Researcher: A glutamate with an isoleucine beside it, charge next to grease, marks this site on a DNA-binding MurR/RpiR family transcriptional regulator. The binder is a nanobody, numbered sequentially along its chain.

The target sequence: MLPFSSPQTSPSIRDLKQLIAERRIDFPALPEKAMRLLLSQPEIIAFGTLQSVARSCGVSGTTIMRLASRSGYSSFKEMKGAFRQYLISVARMNQ

The starting nanobody: DVQLVESGGGLVQPGGSLRLSCAASESISSLPLVAWYRQGPGEQRELVAVIMRDGSIHYADSVKGRFTISRDNAKNMVYLLMSNLRPEDTAVYYCNRGVDAPWGQGTQVTVSS

This is the structural model for those sequences.
Amino acid sequence: MLPFSSPQTSPSIRDLKQLIAERRIDFPALPEKAMRLLLSQPEIIAFGTLQSVARSCGVSGTTIMRLASRSGYSSFKEMKGAFRQYLISVARMNQ
Amino acid sequence: DVQLVESGGGLVQPGGSLRLSCAASESISSLPLVAWYRQGPGEQRELVAVIMRDGSIHYADSVKGRFTISRDNAKNMVYLLMSNLRPEDTAVYYCNRGVDAPWGQGTQVTVSS
Repeated sequence: MLPFSSPQTSPSIRDLKQLIAERRIDFPALPEKAMRLLLSQPEIIAFGTLQSVARSCGVSGTTIMRLASRSGYSSFKEMKGAFRQYLISVARMNQ
Repeated sequence: DVQLVESGGGLVQPGGSLRLSCAASESISSLPLVAWYRQGPGEQRELVAVIMRDGSIHYADSVKGRFTISRDNAKNMVYLLMSNLRPEDTAVYYCNRGVDAPWGQGTQVTVSS
């Protein structure tokens, strides 16, 4: 089984959360803390720029780009889009 | 830990204005963000506006130019000033410190002639 979505689709944040929980993907300590923040407060990245997200997470822009790559995204824009969809999904479910 | 309580909703006519308040139980200056969401009748909850700790702000396209989010750290308050209200703005409005945190009761805004 591939660690990411089928070809031609961006990995979903829900799938990524599952891979992390199953220890199928891991991050060094600083990217890991950044990912935890973004998962709990996806508004940060859904509406941020690379630099504003880096500031909010307390890491460099390069670290955010490495987080995106390690998570299976080809760009910051792709990861941001995935988080926007996640935000919509979680907001609907927490009714 | 930090509780956010919405208030200020009510009935207004189209074109009217209303200011919603989000009162925090503790310092809001330590929160990475505060956001307003809304849920209209028969609709799913959607983001309205976000204010980040660094002061950066985002609005949903449907409210840009009409709504203003602001923060008063001294009073531990976040506000949503809604202007030029339309019937489609009718909703229960919620403030939250992130979508994954527990939701409050919200405050009802009804825009009707």

How do they meet?

Modeller: Every structure and binding verdict here comes from computation, not measurement. The target's Glu43 accepts hydrogen bonds from the nanobody's framework Tyr37 and the backbone of its Val99. CDR1 lies over target Gln41, Glu43 and Ile44, while binder Leu47, Val50 and His58 gather around target Phe47. CDR3 reaches from the target's Ser40 to its Val90 and Ala91.

Researcher: Take serine in place of Gly98, a CDR3 residue that only grazes target Ser40, Gln41 and Glu43. If built, would this mutant bind better than the starting design, our incumbent?

Modeller: Probably not; it is predicted to fall short. No reliable pose emerges, so the contacts offer no explanation.

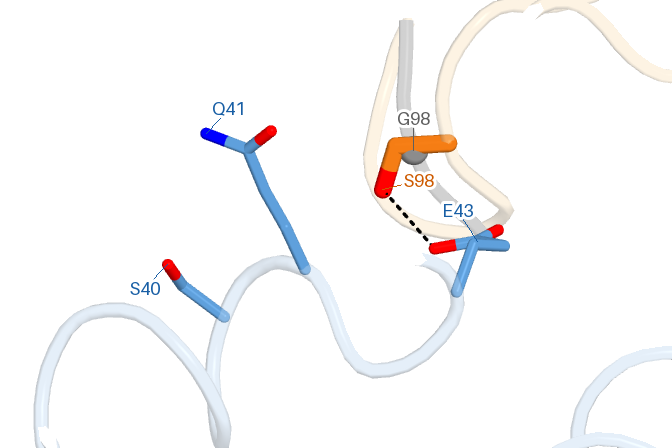
Serine in place of Gly98 near Ser40, Gln41 and Glu43, with the old side chain gray, the new one orange and target residues blue. Only one of the repeated predictions is pictured each time, with dashes for its possible hydrogen bonds; only those that persist from model to model count as bonds in the text.

Researcher: Next come arginine in place of Leu33, isoleucine in place of Ala35 and valine in place of Gly98. In CDR1, Leu33 rests on target Glu43 and Ile44, while Ala35 has no lasting contact. True or false: this mutant is predicted to bind less tightly than the incumbent.

Modeller: True, by a wide margin, and its placement is uncertain. All three edits add bulk, so crowding is plausible, but none can be singled out.

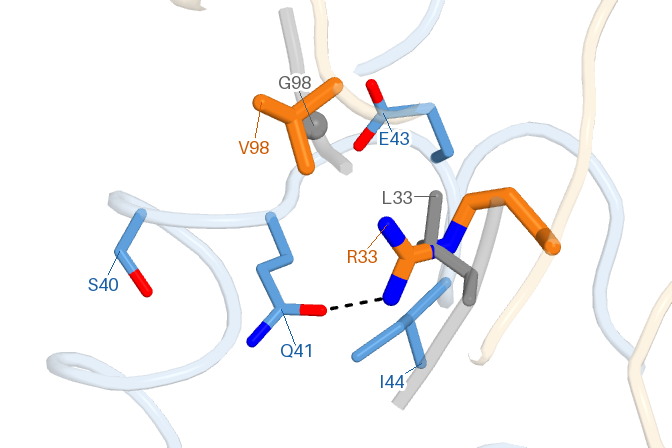
Arginine in place of Leu33 and valine in place of Gly98, with target Ser40, Gln41, Glu43 and Ile44.

Researcher: How does tryptophan in place of Leu33, alone, change affinity? That again replaces the leucine lying on Glu43 and Ile44.

Modeller: It probably lowers it sharply. There is no trustworthy pose, though the double ring may simply be too large for that spot.

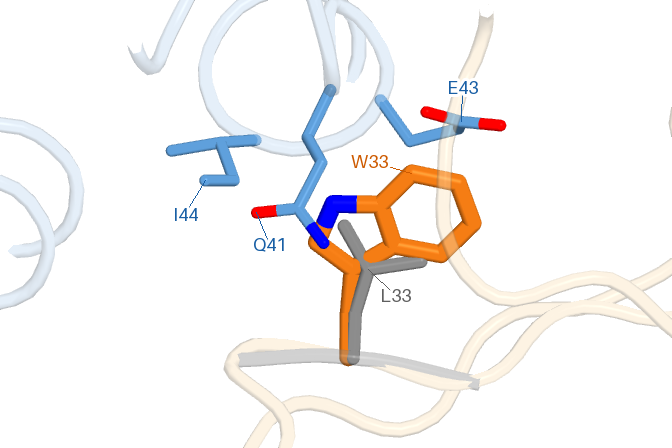
Tryptophan in place of Leu33, laid onto the earlier pose, with target Gln41, Glu43 and Ile44.

Researcher: Which way does affinity move with arginine in place of Ser29, a CDR1 residue with no regular target contact?

Modeller: Nowhere much, by prediction, so the incumbent stays. The arginine finds no steady partner either, which presumably leaves its charge with little to do.

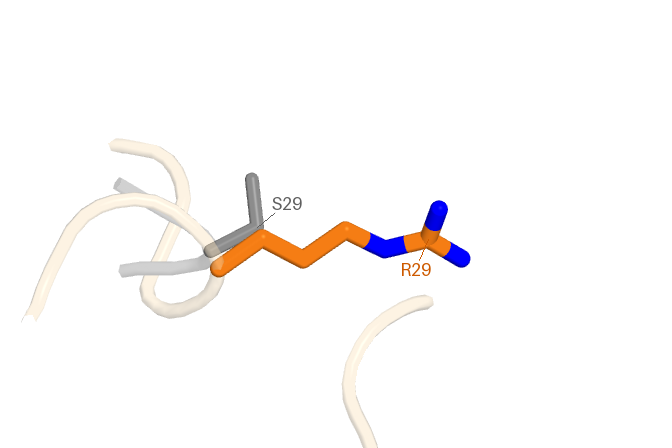
Arginine in place of Ser29, with no target residue close enough to draw.

Researcher: Rate this combination: isoleucine in place of Leu31, phenylalanine in place of Leu33 and, in CDR2, tryptophan in place of Gly55. Of the old residues, only Leu33 consistently touches the target.

Modeller: Beneficial for predicted binding, and it becomes the incumbent. Phe33 covers target Gln41 as well as Glu43 and Ile44, while Ile31 and Trp55 make no steady contact. Binder Pro32 moves from Gln41 to Ile44, and binder Met52 meets Phe47, though the salt bridge from binder Asp54 to target Arg55 goes. A flat ring spreading over that patch is a tempting explanation, but the edits come together and share the credit.

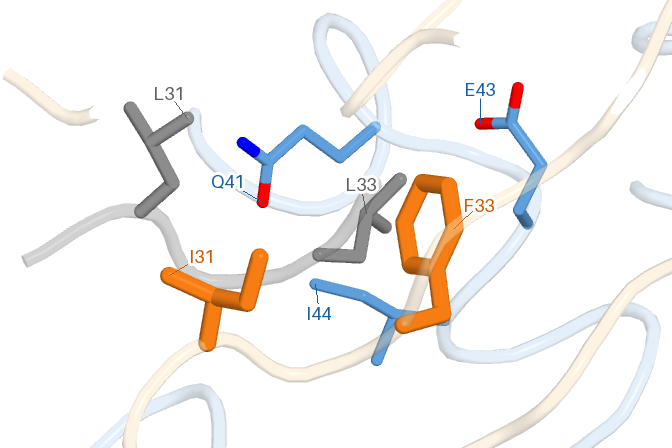
Phenylalanine in place of Leu33 and isoleucine in place of Leu31, with target Gln41, Glu43 and Ile44.

Researcher: On this background, consider serine in place of Gly98, which still just brushes Ser40, Gln41 and Glu43. Would that mutant beat the incumbent?

Modeller: Probably not; they are predicted to be even, so glycine stays. Ser98 hydrogen-bonds to the backbone of target Ser40, as does the backbone of binder Val99. However, binder Arg97 and Val99 lose their backbone bonds to Gln41 and Glu43, and Met52 leaves Phe47. It looks like an even trade.

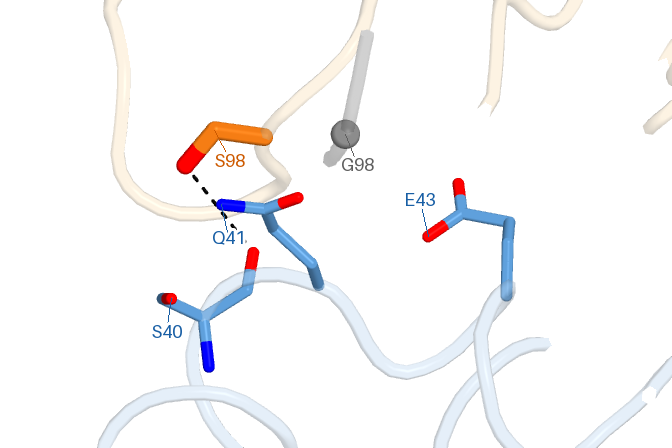
Serine in place of Gly98, with target Ser40, Gln41 and Glu43.

Researcher: In CDR3, Arg97 hydrogen-bonds through its backbone to target Gln41. True or false: glutamine in place of Arg97 weakens predicted binding.

Modeller: False; it is roughly equal, and the incumbent stands. Gln97 makes the same bond, although binder Val99 loses a backbone bond to target Asn94. A main-chain contact needs no particular side chain, which may explain the tolerance.

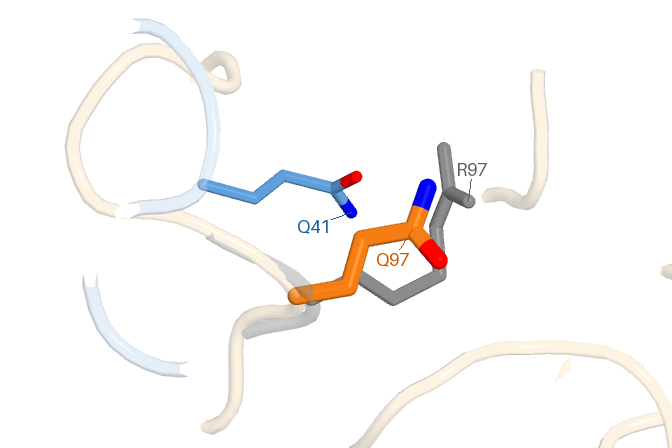
Glutamine in place of Arg97, with target Gln41.

Researcher: How does leucine in place of Asp100 change affinity? That CDR3 aspartate sits against target Ser40.

Modeller: It probably raises it, and this mutant is the new incumbent. Leu100 keeps Ser40 and adds target Val90. Binder Val99 gains packing against Glu43 and the Asp54 salt bridge returns, while Met52 slips off Phe47. With target Leu39, Pro42 and Tyr86 also nearby, this corner is largely nonpolar and likely suits a hydrocarbon better than a carboxylate that prefers water.

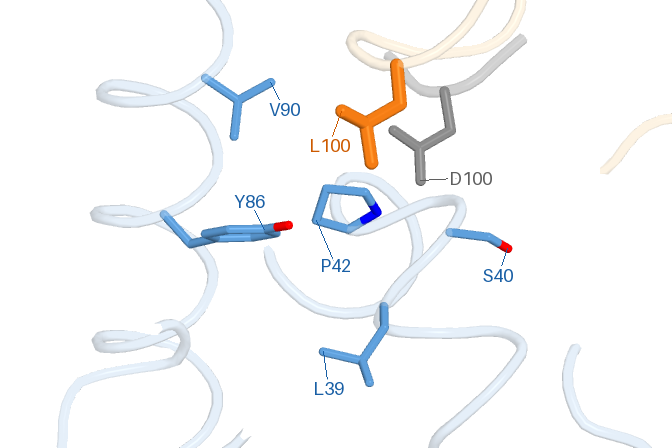
Leucine in place of Asp100, with target Leu39, Ser40, Pro42, Tyr86 and Val90.

Researcher: Which direction does affinity take with methionine in place of Phe33, the ring spanning target Gln41, Glu43 and Ile44?

Modeller: Steeply downward, in the prediction. Met33 touches only Glu43, and binder Pro32 loses Ile44 too. A thin, flexible chain apparently cannot cover what the ring does. Given the tryptophan result, size and shape seem to matter beyond greasiness.

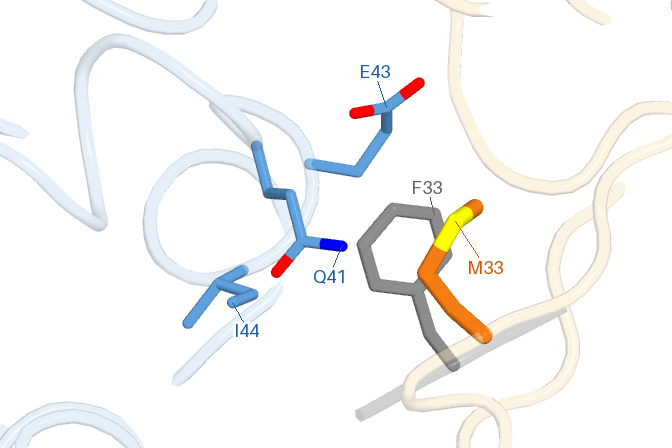
Methionine in place of Phe33, with target Gln41, Glu43 and Ile44.

Researcher: Rate tyrosine in place of His58, a CDR2 residue leaning on target Phe47.

Modeller: Harmful to binding, most likely. The nanobody adopts a different pose, with Tyr58 against target Ile88 and hydrogen-bonded to target Arg92. The longer side chain may not fit beside Phe47, and its new contacts apparently fail to make up for the old arrangement.

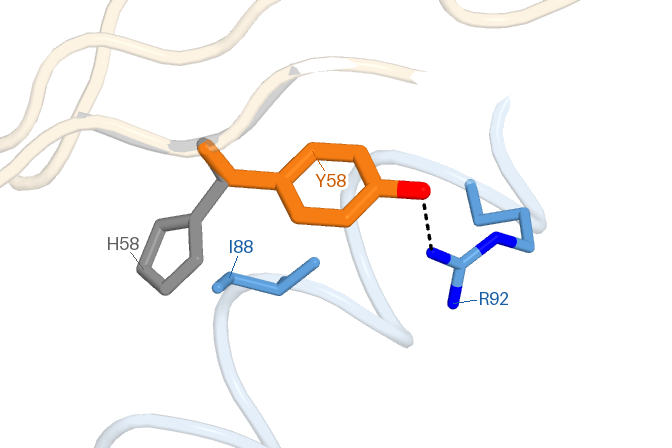
Tyrosine in place of His58, with the old binder laid onto the new pose beside target Ile88 and Arg92.

Researcher: Val50, also in CDR2, touches the same Phe47. Would a mutant with methionine in place of Val50 outdo the incumbent?

Modeller: Probably not; it is expected to fall far short. The pose shifts, and Met50 lies against target Leu87, Ile88 and Ala91. Binder Pro32 loses Ile44, and the framework's Gln39 and Gln44 lose hydrogen bonds to target Gln95 and Arg92. Compact valine seems to allow a seating that the longer chain disturbs.

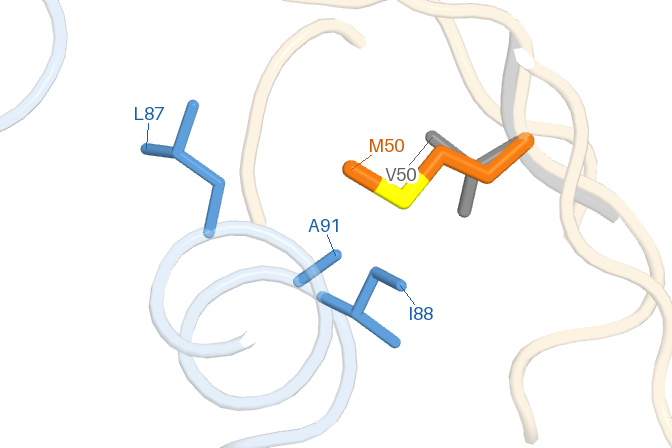
Methionine in place of Val50, with the old binder laid onto the new pose beside target Leu87, Ile88 and Ala91.

Researcher: Gly98 now skims only target Glu43. True or false: phenylalanine in place of Gly98 gives looser predicted binding than the incumbent.

Modeller: True, much looser. Phe98 reaches target Gln41, but neighbouring Arg97 loses its backbone bond to that residue, and the Asp54 salt bridge breaks. The ring probably needs more room than the loop has.

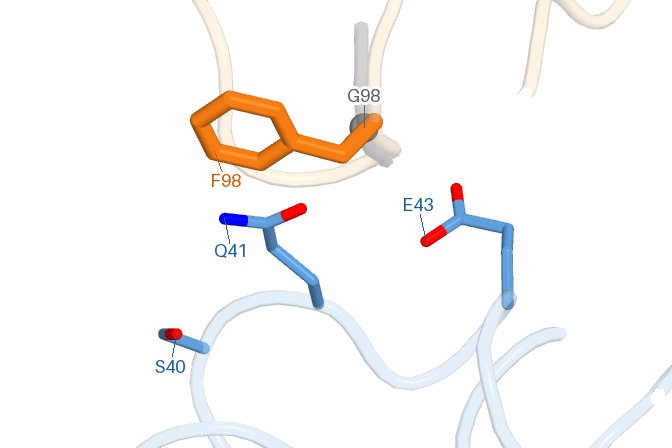
Phenylalanine in place of Gly98, with target Ser40, Gln41 and Glu43.

Researcher: And how does arginine in place of Gly98, at that same light contact with Glu43, change affinity?

Modeller: It probably lowers it greatly. Arg98 lies against Gln41 and forms no salt bridge with Glu43. Binder Tyr37 and Trp103 pick up target Leu87 and Ala91, but Phe33 loses Gln41 and Ile44, and Pro32 also loses Ile44. Bulk here seems to pry CDR1 away.

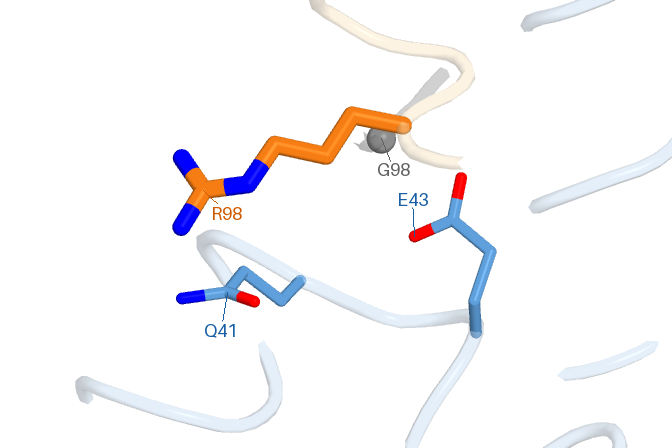
Arginine in place of Gly98, with target Gln41 and Glu43.

Researcher: Where does affinity go with phenylalanine in place of Leu100, which contacts target Ser40 and Val90?

Modeller: It is predicted to stay about level, so leucine remains. Phe100 keeps those partners and adds target Pro42 and Tyr86. The corner evidently has room for a ring, but leucine may already supply most of the benefit.

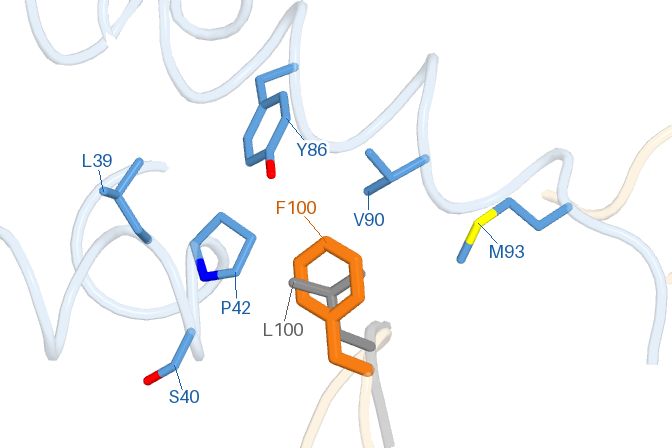
Phenylalanine in place of Leu100, with target Leu39, Ser40, Pro42, Tyr86, Val90 and Met93.

Researcher: Rate tyrosine in place of Arg97, methionine in place of Val99 and asparagine in place of Leu100, together. Arg97 bonds to Gln41, and Leu100 meets Ser40 and Val90. Val99 nestles among target Pro42, Glu43, Leu87, Val90 and Ala91, with its backbone bonded to Glu43.

Modeller: Neutral for binding, most likely, and the incumbent is kept. The pose is different: Met99 touches target Val90 and Asn94, while Tyr97 and Asn100 have no stable partners. Those contacts don't explain the tie, and it says little about each edit in the original pose.

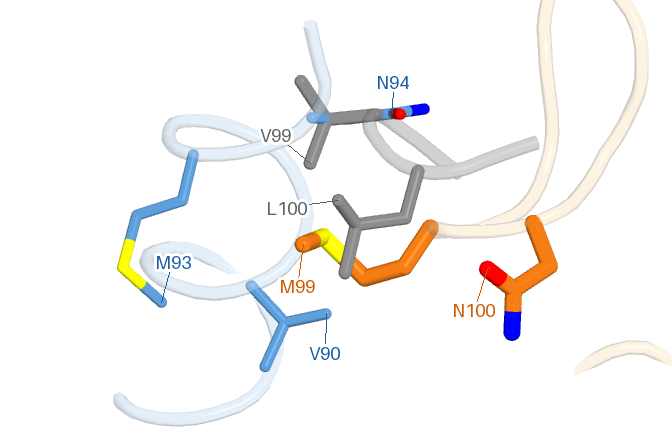
Methionine in place of Val99 and asparagine in place of Leu100, with the old binder laid onto the new pose beside target Val90, Met93 and Asn94.

Researcher: With Leu100 present, take serine in place of Gly98, the glycine skimming Glu43. Would this mutant bind better than the incumbent?

Modeller: Most likely, yes, and it takes over. Ser98 hydrogen-bonds to the backbone of target Ser40 and rests against Gln41. The framework's Gln39 loses its bond to target Gln95, but this time Arg97 and Val99 keep their backbone bonds to Gln41 and Glu43. Only Leu100 separates this background from the one where serine ties, so it may steady the loop enough for the new bond to count.

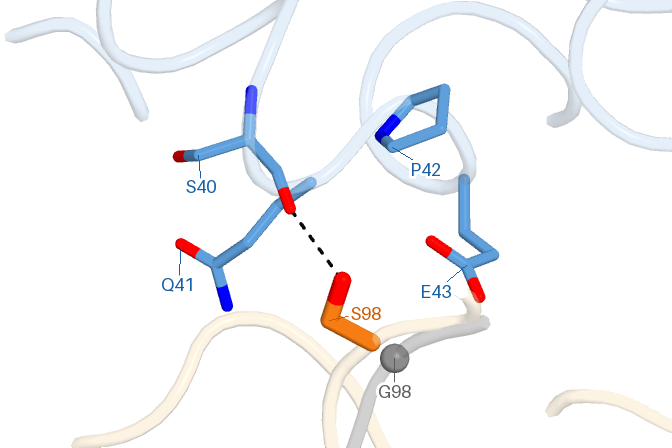
Serine in place of Gly98, with target Ser40, Gln41, Pro42 and Glu43.

Researcher: Ser30 in CDR1 has no persistent target contact. True or false: histidine in place of Ser30 reduces predicted binding.

Modeller: True, and heavily. His30 makes no steady contact either, yet the nanobody sits in a different pose. Direct contacts don't account for this; an altered CDR1 shape is one possibility.

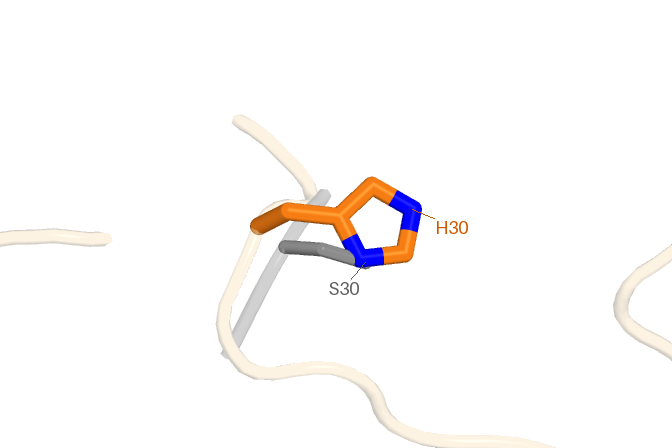
Histidine in place of Ser30, with the old binder laid onto the new pose and no target residue close enough to draw.

Researcher: Which design comes out best overall?

Modeller: The one carrying Ile31, Phe33, Trp55, Ser98 and Leu100. It is predicted to bind far better than the start, though its modelled interface is only moderately confident.

Its sequence: DVQLVESGGGLVQPGGSLRLSCAASESISSIPFVAWYRQGPGEQRELVAVIMRDWSIHYADSVKGRFTISRDNAKNMVYLLMSNLRPEDTAVYYCNRSVLAPWGQGTQVTVSS

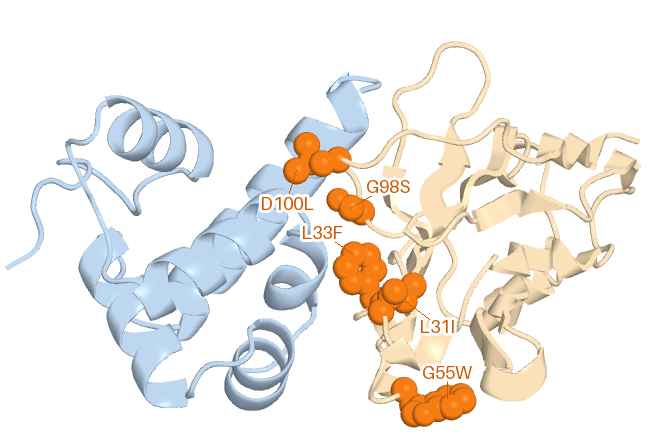
The whole final complex, target pale blue and binder pale orange, with side chains that differ from the start as orange spheres.

Researcher: So what does this target want from a binder?

Modeller: The predictions favor close coverage of the target's Ser40 to Ile44 stretch, with Phe47 and Val90 as nonpolar supports. At binder position 33 they favor phenylalanine, spanning Gln41, Glu43 and Ile44. Position 100 prefers a hydrophobic side chain, leucine or phenylalanine, facing Val90. Position 98 needs to stay small, and serine bonding to the Ser40 backbone helps only once Leu100 is present. Position 97 contributes through its backbone and accepts arginine or glutamine.

The best design also keeps Tyr37 and Val99 bonded to Glu43, Pro32 on Ile44, and Leu47, Val50 and His58 around Phe47, though several of these are never varied alone.

The predictions argue against tryptophan or methionine at binder position 33, bulky residues at 98, methionine at 50, tyrosine at 58 and histidine at 30, even though that last position lies off the contact surface.